The target was a DsrE family protein from Candidatus Aramenus sulfurataquae: MPEAQIEVVFHQDAIKGLTKDSEYKDAIRELLSKGIGVMACRNSMNAFSLKEEDLLGNVKVVKSGVAEIVRKQAEGWIYLRL

The starting design was a 78-residue minibinder: QRRIIIMVDPGFAPVEATDPNDPVAIRQRALARLISDDNELERRVRALLEAAGAYRPSGSWPRNLERAIRIVREILAQ

Structure prediction before any mutation:
């Protein structure tokens, strides 16, 4: 499946993994370089006093991570629940 | 062309631990059934994680992030 489209949404405490000082920054940059959508939940960012400038480059922000999951499922995306 | 969305959060819990009668949970299950009738990919990935002992309901976001990265890499390798 070489043309799979993948989006990963970060919610609650997990948005800490998307910051410039994150232990996971190189892994996240790898995903971004492969065209993976990486989304941060703004409501979660607000809860942890994080701004867009604190995030790795090319991370996208959505108003609500849960709403993004619902929206994508309505568009035909398969939700892979961990 | 498969389109896959994954959520990483620390509040991952078993369905039983999160109220199964939560209106959001009910709608999520119903919507998933209406929009995606074929969840074979999810079943295969979940089974692989369970067999490896890597899948657990947990409140640990770093562990869930590491798991998501591994799964994405495996999907891209197919």
């Amino acid at each position: 499946m070489p043309e799979a489209q993948i989006e990963v949404v970060f919610h609650q405490d997990a948005i800490k993994g998307l910051t410039k000082d994150s232990e996971y920054k190189d892994a996240i940059r790898e995903l971004l370089s492969k065209g993976i959508g990486v989304m941060a939940c703004r409501n979660s960012m607000n809860a942890f006093s994080l701004k867009e400038e604190d995030l790795l480059g090319n991370v996208k922000v959505v108003k609500s991570g849960v709403a993004e999951i619902v929206r994508k499922q309505a568009e035909g995306w398969i939700y892979l629940r961990l | 062309q498969r389109r896959i969305i994954i959520m990483v959060d620390p509040g991952f819990a078993p369905v039983e631990a999160t109220d199964p009668n939560d209106p959001v949970a009910i709608r999520q299950r119903a919507l998933a059934r209406l929009i995606s009738d074929d969840n074979e990919l999810e079943r295969r990935v979940r089974a692989l994680l369970e067999a490896a002992g890597a899948y657990r309901p947990s409140g640990s976001w770093p562990r869930n992030l590491e798991r998501a990265i591994r799964i994405v890499r495996e999907i891209l390798a197919q």

The site combined strand edges with neighbouring helices. The binder's first strand made backbone hydrogen bonds to the target's Gln5, Glu7, Val9 and His11 on one side and Ile78 and Leu80 on the other. Its third helix covered a largely hydrophobic target surface that included Ile6, Phe10, Tyr24, Leu31 and Ile36. All structures and changes in binding were computed, not measured. Each trial edited the best design so far, called the parent.

## Trial 1

Ile5Leu altered a strand residue surrounded by target side chains, including Val9, Glu68, Ile69 and Tyr79. The edit seemed not to matter for predicted binding, and the parent stayed. Leucine lost Val9 and Glu68 but kept the other contacts and the backbone pairing, which apparently sufficed.

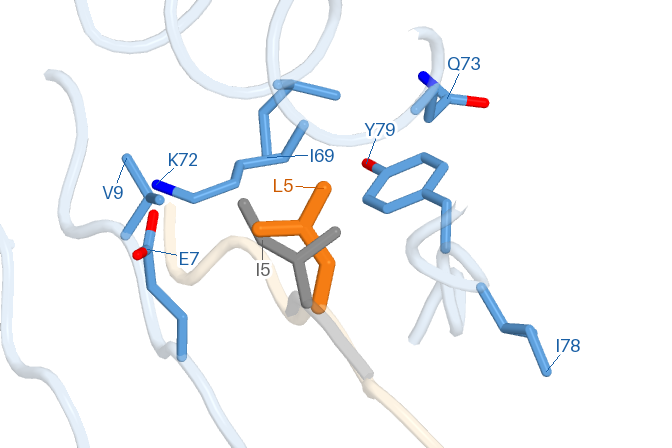
Ile5Leu, with the old side chain gray, the new one orange, and target residues including Val9, Ile69 and Tyr79 blue. Each close-up shows one of several predicted models, with close polar atoms joined by dashes; only those that persist from model to model count as bonds in the text.

## Trial 2

Met7Asn replaced a strand methionine lying against the target's His11, Gly65, Val66 and Ile69. With this edit, the binder was predicted to bind more tightly, and it became the parent. Asparagine hydrogen-bonded to target His11 and Tyr79, and its backbone paired with Leu80. A short amide probably suited these polar ring groups better than methionine did.

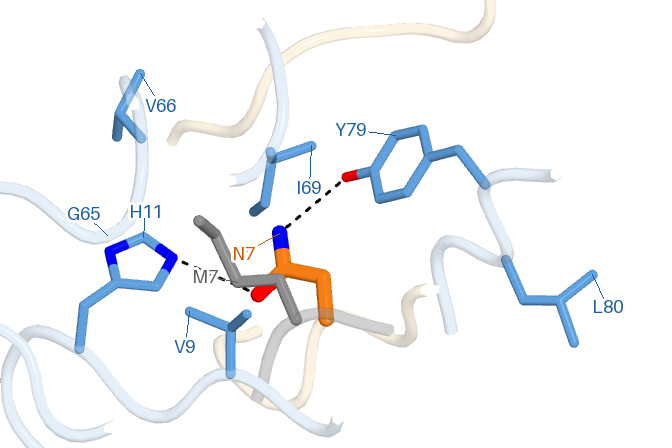
Met7Asn among target His11, Ile69, Tyr79 and Leu80.

## Trial 3

Ala32Gln enlarged a first-helix residue touching the target's Ala67 and Val70. In predicted binding, the variant was inferior to the parent. It could not be placed reliably on the target; the long polar side chain may have fitted poorly into a close hydrophobic contact.

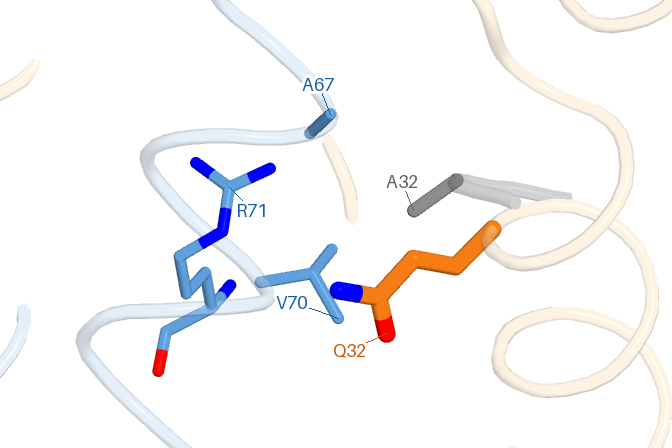
Ala32Gln beside target Ala67, Val70 and Arg71.

## Trial 4

Arg56Gln/Val72Ile changed a loop arginine whose backbone bonded to the target's like-charged Arg81, and a third-helix valine against target Ile6, Leu31 and Ile36. Put simply, the binder was expected to stick less tightly. Ile72 kept the same partners, whereas Gln56 had no lasting contact. The lost bond or crowding by isoleucine may have outweighed any relief of repulsion.

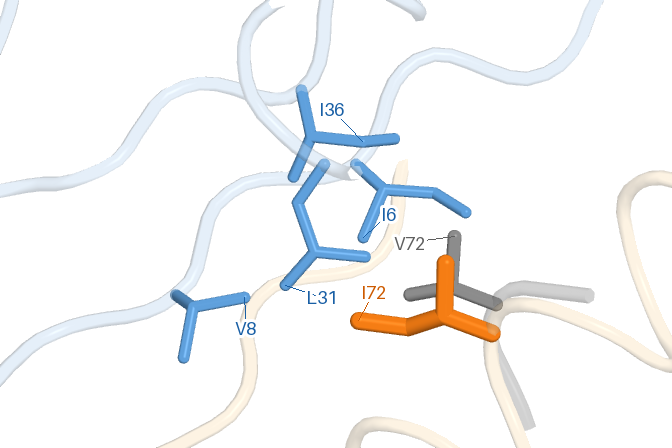
Val72Ile against target Ile6, Val8, Leu31 and Ile36.

## Trial 5

Pro14Gln/Arg73Lys replaced a loop proline resting on the target's Val66, Ile69 and Val70, and a third-helix arginine salt-bridged to target Glu30. When binding was computed, the pair hurt it. No dependable complex emerged. Since lysine kept the charge, polar glutamine on a hydrophobic patch seemed the likelier cause, although neither edit was isolated.

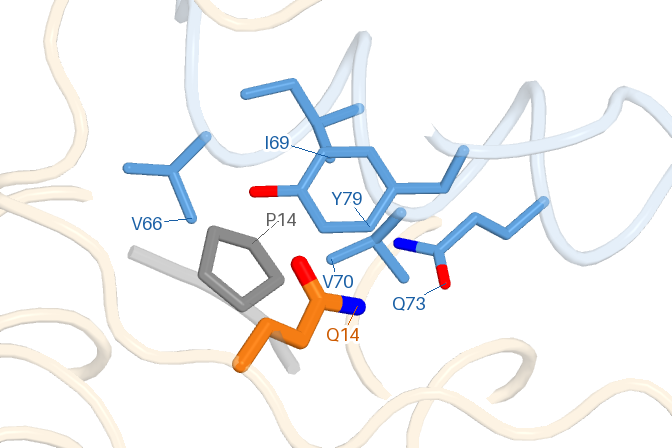
Pro14Gln near target Val66, Ile69, Val70 and Tyr79.

## Trial 6

Pro10Asn/Tyr55Phe changed two loop residues, the first grazing target Arg81 and the second without a stable partner. The pair boosted predicted affinity and was carried forward. Asn10 formed hydrogen bonds with target Gln12 and the Asp13 backbone, while Phe55 stayed unengaged. Binder Val8 regained its pairing with target His11, although binder Asn7 lost its bond to target Tyr79. Better anchoring at the strand's end was plausible, but a contribution from Phe55 could not be excluded.

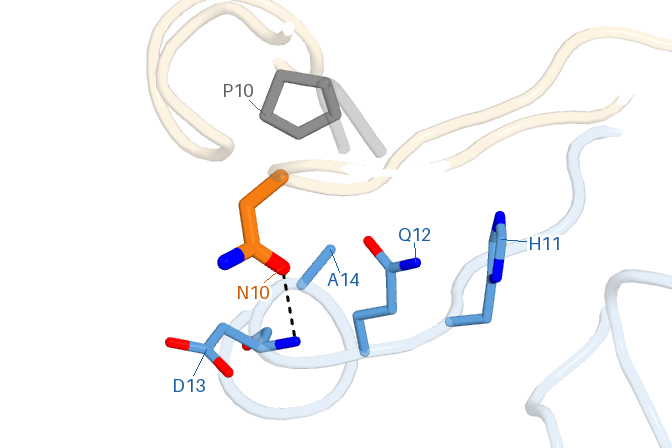
Pro10Asn beside target His11, Gln12, Asp13 and Ala14.

## Trial 7

Asp9Ser/Val24Leu altered a loop aspartate that bonded to target His11 and touched Gln12, and a first-helix valine outside the interface. The edits seemed to leave predicted binding unchanged and were not kept. Ser9 still touched His11 without the hydrogen bond, suggesting that this bond was dispensable.

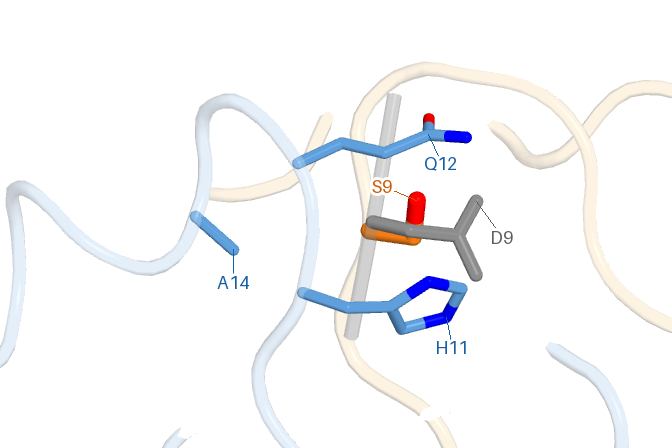
Asp9Ser near target His11, Gln12 and Ala14.

## Trial 8

Ala32Gln was applied to the newer parent, where alanine still met the target's Ala67 and Val70. With it, the binder was predicted to bind far more loosely. Gln32 found no lasting partner, and contacts along the binder's first strand shifted, suggesting that this arrangement left no room for glutamine.

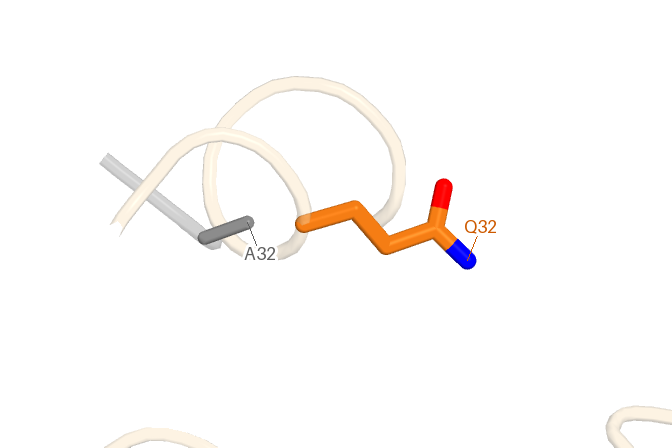
Ala32Gln, with the old binder laid onto the new pose and no target residue close enough to draw.

## Trial 9

Ala13Leu/Ala17Leu/Arg56Leu changed three loop residues. Binder Ala13 and Arg56 had touched target Arg81, and the Ala17 backbone had bonded to target Gln73. The variant was far inferior to the parent in modelled binding. Its placement was uncertain; the leucines may have crowded or reshaped the loops, but none could be singled out.

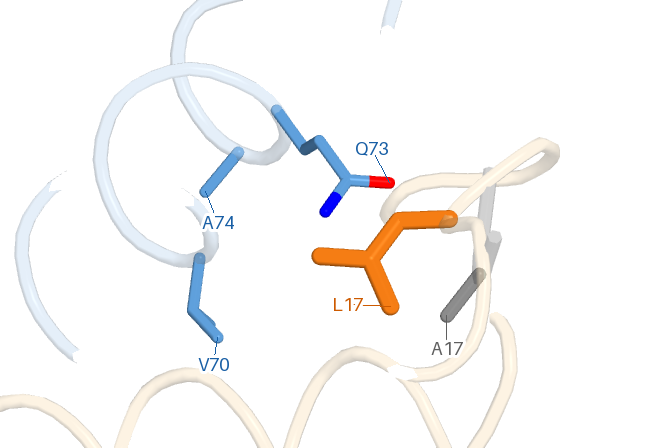
Ala17Leu near target Val70, Gln73 and Ala74.

## Trial 10

Ile4His/Ile6His/Asp37Gln replaced two strand isoleucines that together covered the target's Val8, Leu80 and Leu82, and a loop aspartate skimming target Asn43 and Lys63. This binder was expected to stick far less tightly. No trustworthy pose was obtained. Polar rings probably disturbed the hydrophobic packing around the paired strand, though the effect of Asp37Gln was not separated.

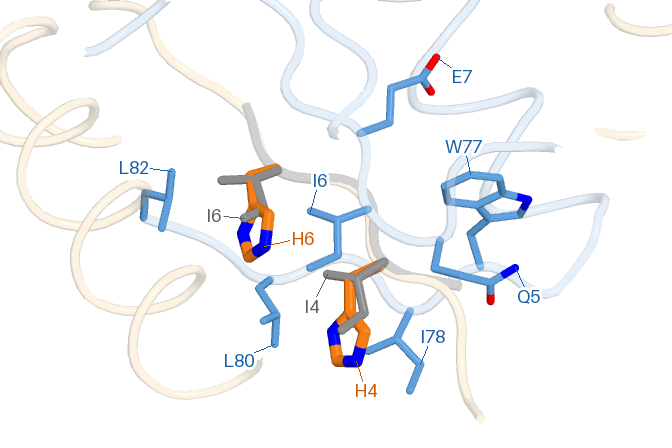
Ile4His and Ile6His among target Ile6, Ile78, Leu80 and Leu82.

## Trial 11

Val15Asn/Arg46Trp changed a loop valine lightly touching target Gln73, Tyr79 and Arg81, and a second-helix arginine brushing target Gln12 and Val66. On evaluation, the pair hurt predicted binding. Trp46 lay against the target's His11, Gln12 and Val66, while Asn15 disengaged and binder Gln28 left target Val70. The added aromatic surface apparently did not offset losses elsewhere.

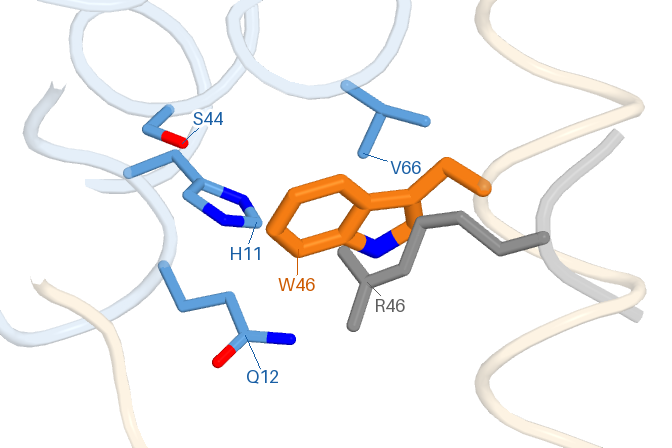
Arg46Trp beside target His11, Gln12, Ser44 and Val66.

## Trial 12

Arg29Gln/Arg46Met/Leu76Met altered one residue in each helix. The arginines had marginal contacts with target Val70 and with Gln12 and Val66, respectively, and the leucine rested on target Lys34 and Ile36. The edits compromised predicted affinity. Gln29 reached target Ala74, Met46 met target Val66, and Met76 exchanged target Lys34 for Ile6. These contacts did not explain the decline.

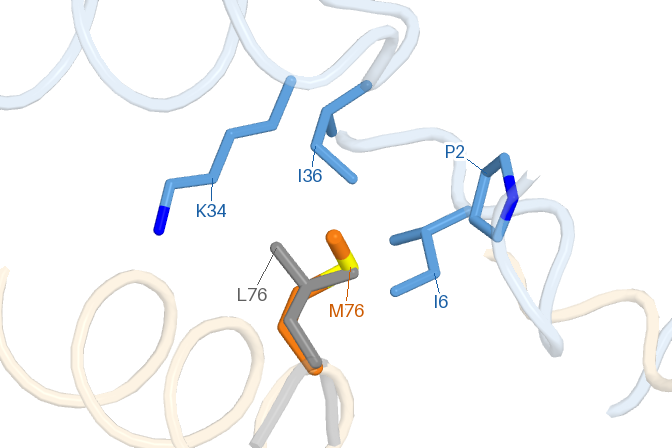
Leu76Met among target Pro2, Ile6, Lys34 and Ile36.

## Trial 13

Ile35Gln replaced a loop isoleucine lying on the target's Ser64 and Ala67. The edit seemed to hurt modelled binding. Glutamine held no steady contact, so the likely cost was the loss of nonpolar packing against these small residues.

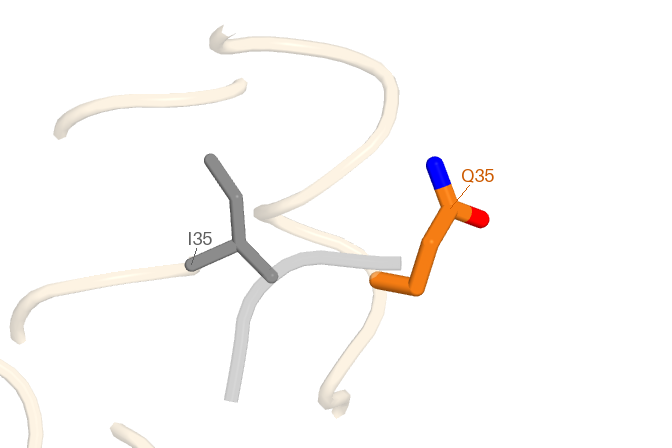
Ile35Gln, with the old binder overlaid on the new pose and no target residue near enough to show.

## Trial 14

Pro14Leu/Val24Leu/Ala32Gln changed the loop proline that touched target Ile69 and Val70 and bonded through its backbone to Tyr79, the unengaged first-helix valine, and the alanine facing target Ala67 and Val70. With these edits, the binder was predicted to bind far more tightly, and it became the parent.

Leu14 nestled against the target's Val66, Ile69 and Tyr79. Gln32 now touched target Val70 and Ala74, with a backbone bond to Arg71. Because Ala32Gln alone had twice been harmful, its effect evidently depended on its companions. One or both leucines may have repositioned the first helix to accommodate it, but no single edit could be credited.

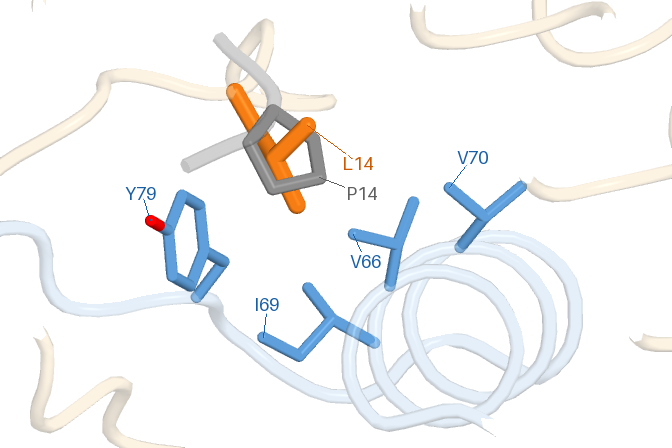
Pro14Leu against target Val66, Ile69, Val70 and Tyr79.

## Trial 15

Asn7Ala/Asp9Pro/Glu42Gly replaced three polar residues. Asn7 had bonded to target His11 and Tyr79, Asp9 had touched target His11 and Gln12, and Glu42, in the second helix, had bonded to target Asn43 and Ser64. Predicted binding fell far below the parent's. No reliable structure resulted. Lost hydrogen bonds, a loop constrained by proline and a helix loosened by glycine were all possible causes.

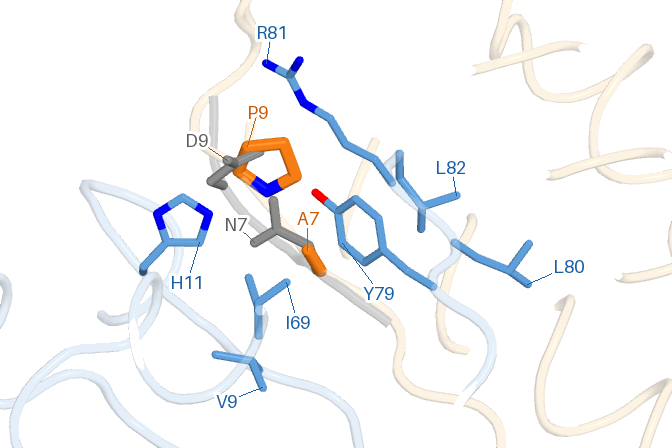
Asn7Ala and Asp9Pro near target His11, Ile69 and Tyr79.

## Trial 16

Ile6Leu altered a strand residue paired with target Glu7 and Val9 and touching the target's Val8, Leu80 and Leu82. The binder was expected to stick much as before, so the parent stayed. Leucine kept the pairing but lost Leu80 and Leu82; binder Ala68 picked up the latter, perhaps compensating.

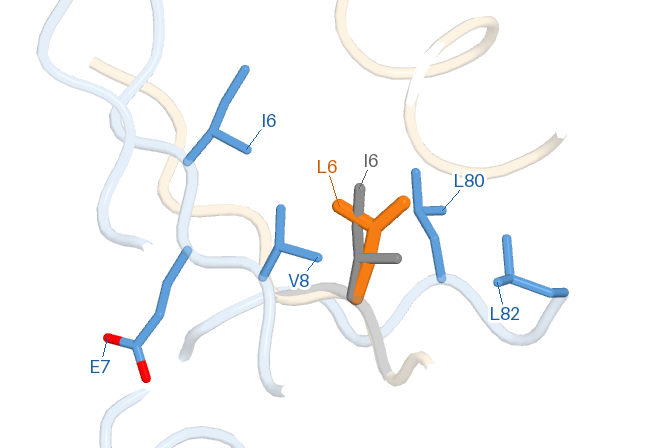
Ile6Leu among target Glu7, Val8, Leu80 and Leu82.

## Trial 17

Leu14Val/Ala17Pro changed the loop leucine on target Val66, Ile69 and Tyr79, and an alanine grazing target Gln73. The pair neither helped nor hurt computed binding and was not retained. Val14 kept only Tyr79, and Pro17 still grazed Gln73. Leucine's extra contacts therefore seemed inessential in this setting.

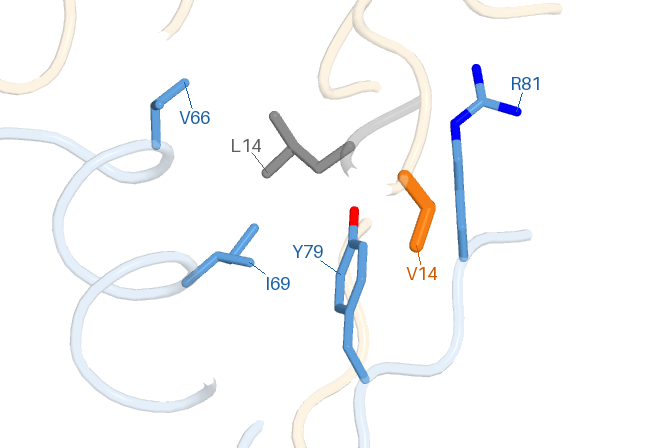
Leu14Val near target Val66, Ile69, Tyr79 and Arg81.

## Trial 18

Gln1Glu/Asn64Asp/Arg73Thr altered the first residue, backbone-paired with target Glu3, and two third-helix residues, one brushing target Leu82 and the other salt-bridged to target Glu30. The edits spared predicted affinity, and the parent remained. Glu1 retained only faint contacts, Asp64 leaned on Leu82, and Thr73 lost the bridge. These peripheral polar interactions probably contributed little.

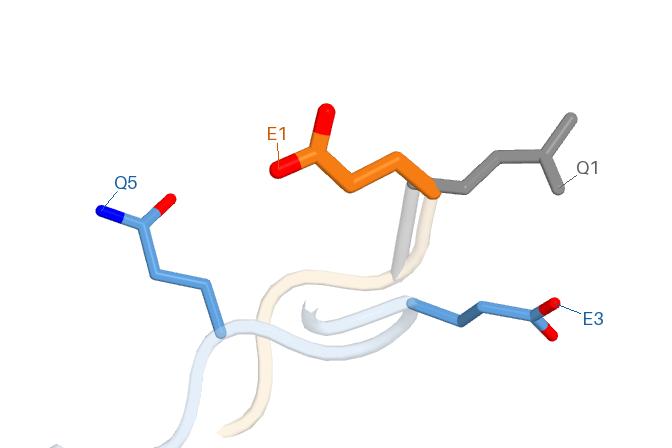
Gln1Glu beside target Glu3 and Gln5.

## The final design and the target's preferences

The best design came from trial 14. It carried Met7Asn/Pro10Asn/Pro14Leu/Val24Leu/Ala32Gln/Tyr55Phe and was predicted to bind far better than the start.

Its sequence was: QRRIIINVDNGFALVEATDPNDPLAIRQRALQRLISDDNELERRVRALLEAAGAFRPSGSWPRNLERAIRIVREILAQ

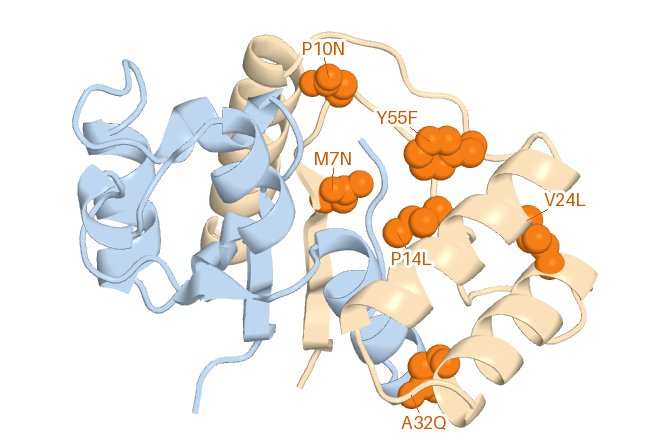
The final complex, with the target pale blue, the binder pale orange, and side chains that differ from the start as orange spheres.

The predictions favored a binder strand paired with the target along both edges, with aliphatic side chains at positions 4 to 6; leucine was tolerated at 5 or 6. They favored asparagine over methionine at binder position 7, beside target His11 and Tyr79. Less certainly, because the edits came in groups, they favored a hydrogen-bonding residue at 10 and a nonpolar one at 14. The binder's Trp61, Leu65, Val72 and Leu76 covered the target's hydrophobic flank, and its Glu42 bonded to target Asn43 and Ser64, although none was tested alone. The salt bridge from binder Arg73 appeared optional.

The predictions disfavored glutamine at binder position 35, and at 32 unless Leu14 and Leu24 accompanied it. They also disfavored combinations that put histidines into the strand, loaded loop positions 13, 17 and 56 with leucine, replaced Arg46 with a hydrophobic residue, or stripped the polar groups from positions 7, 9 and 42.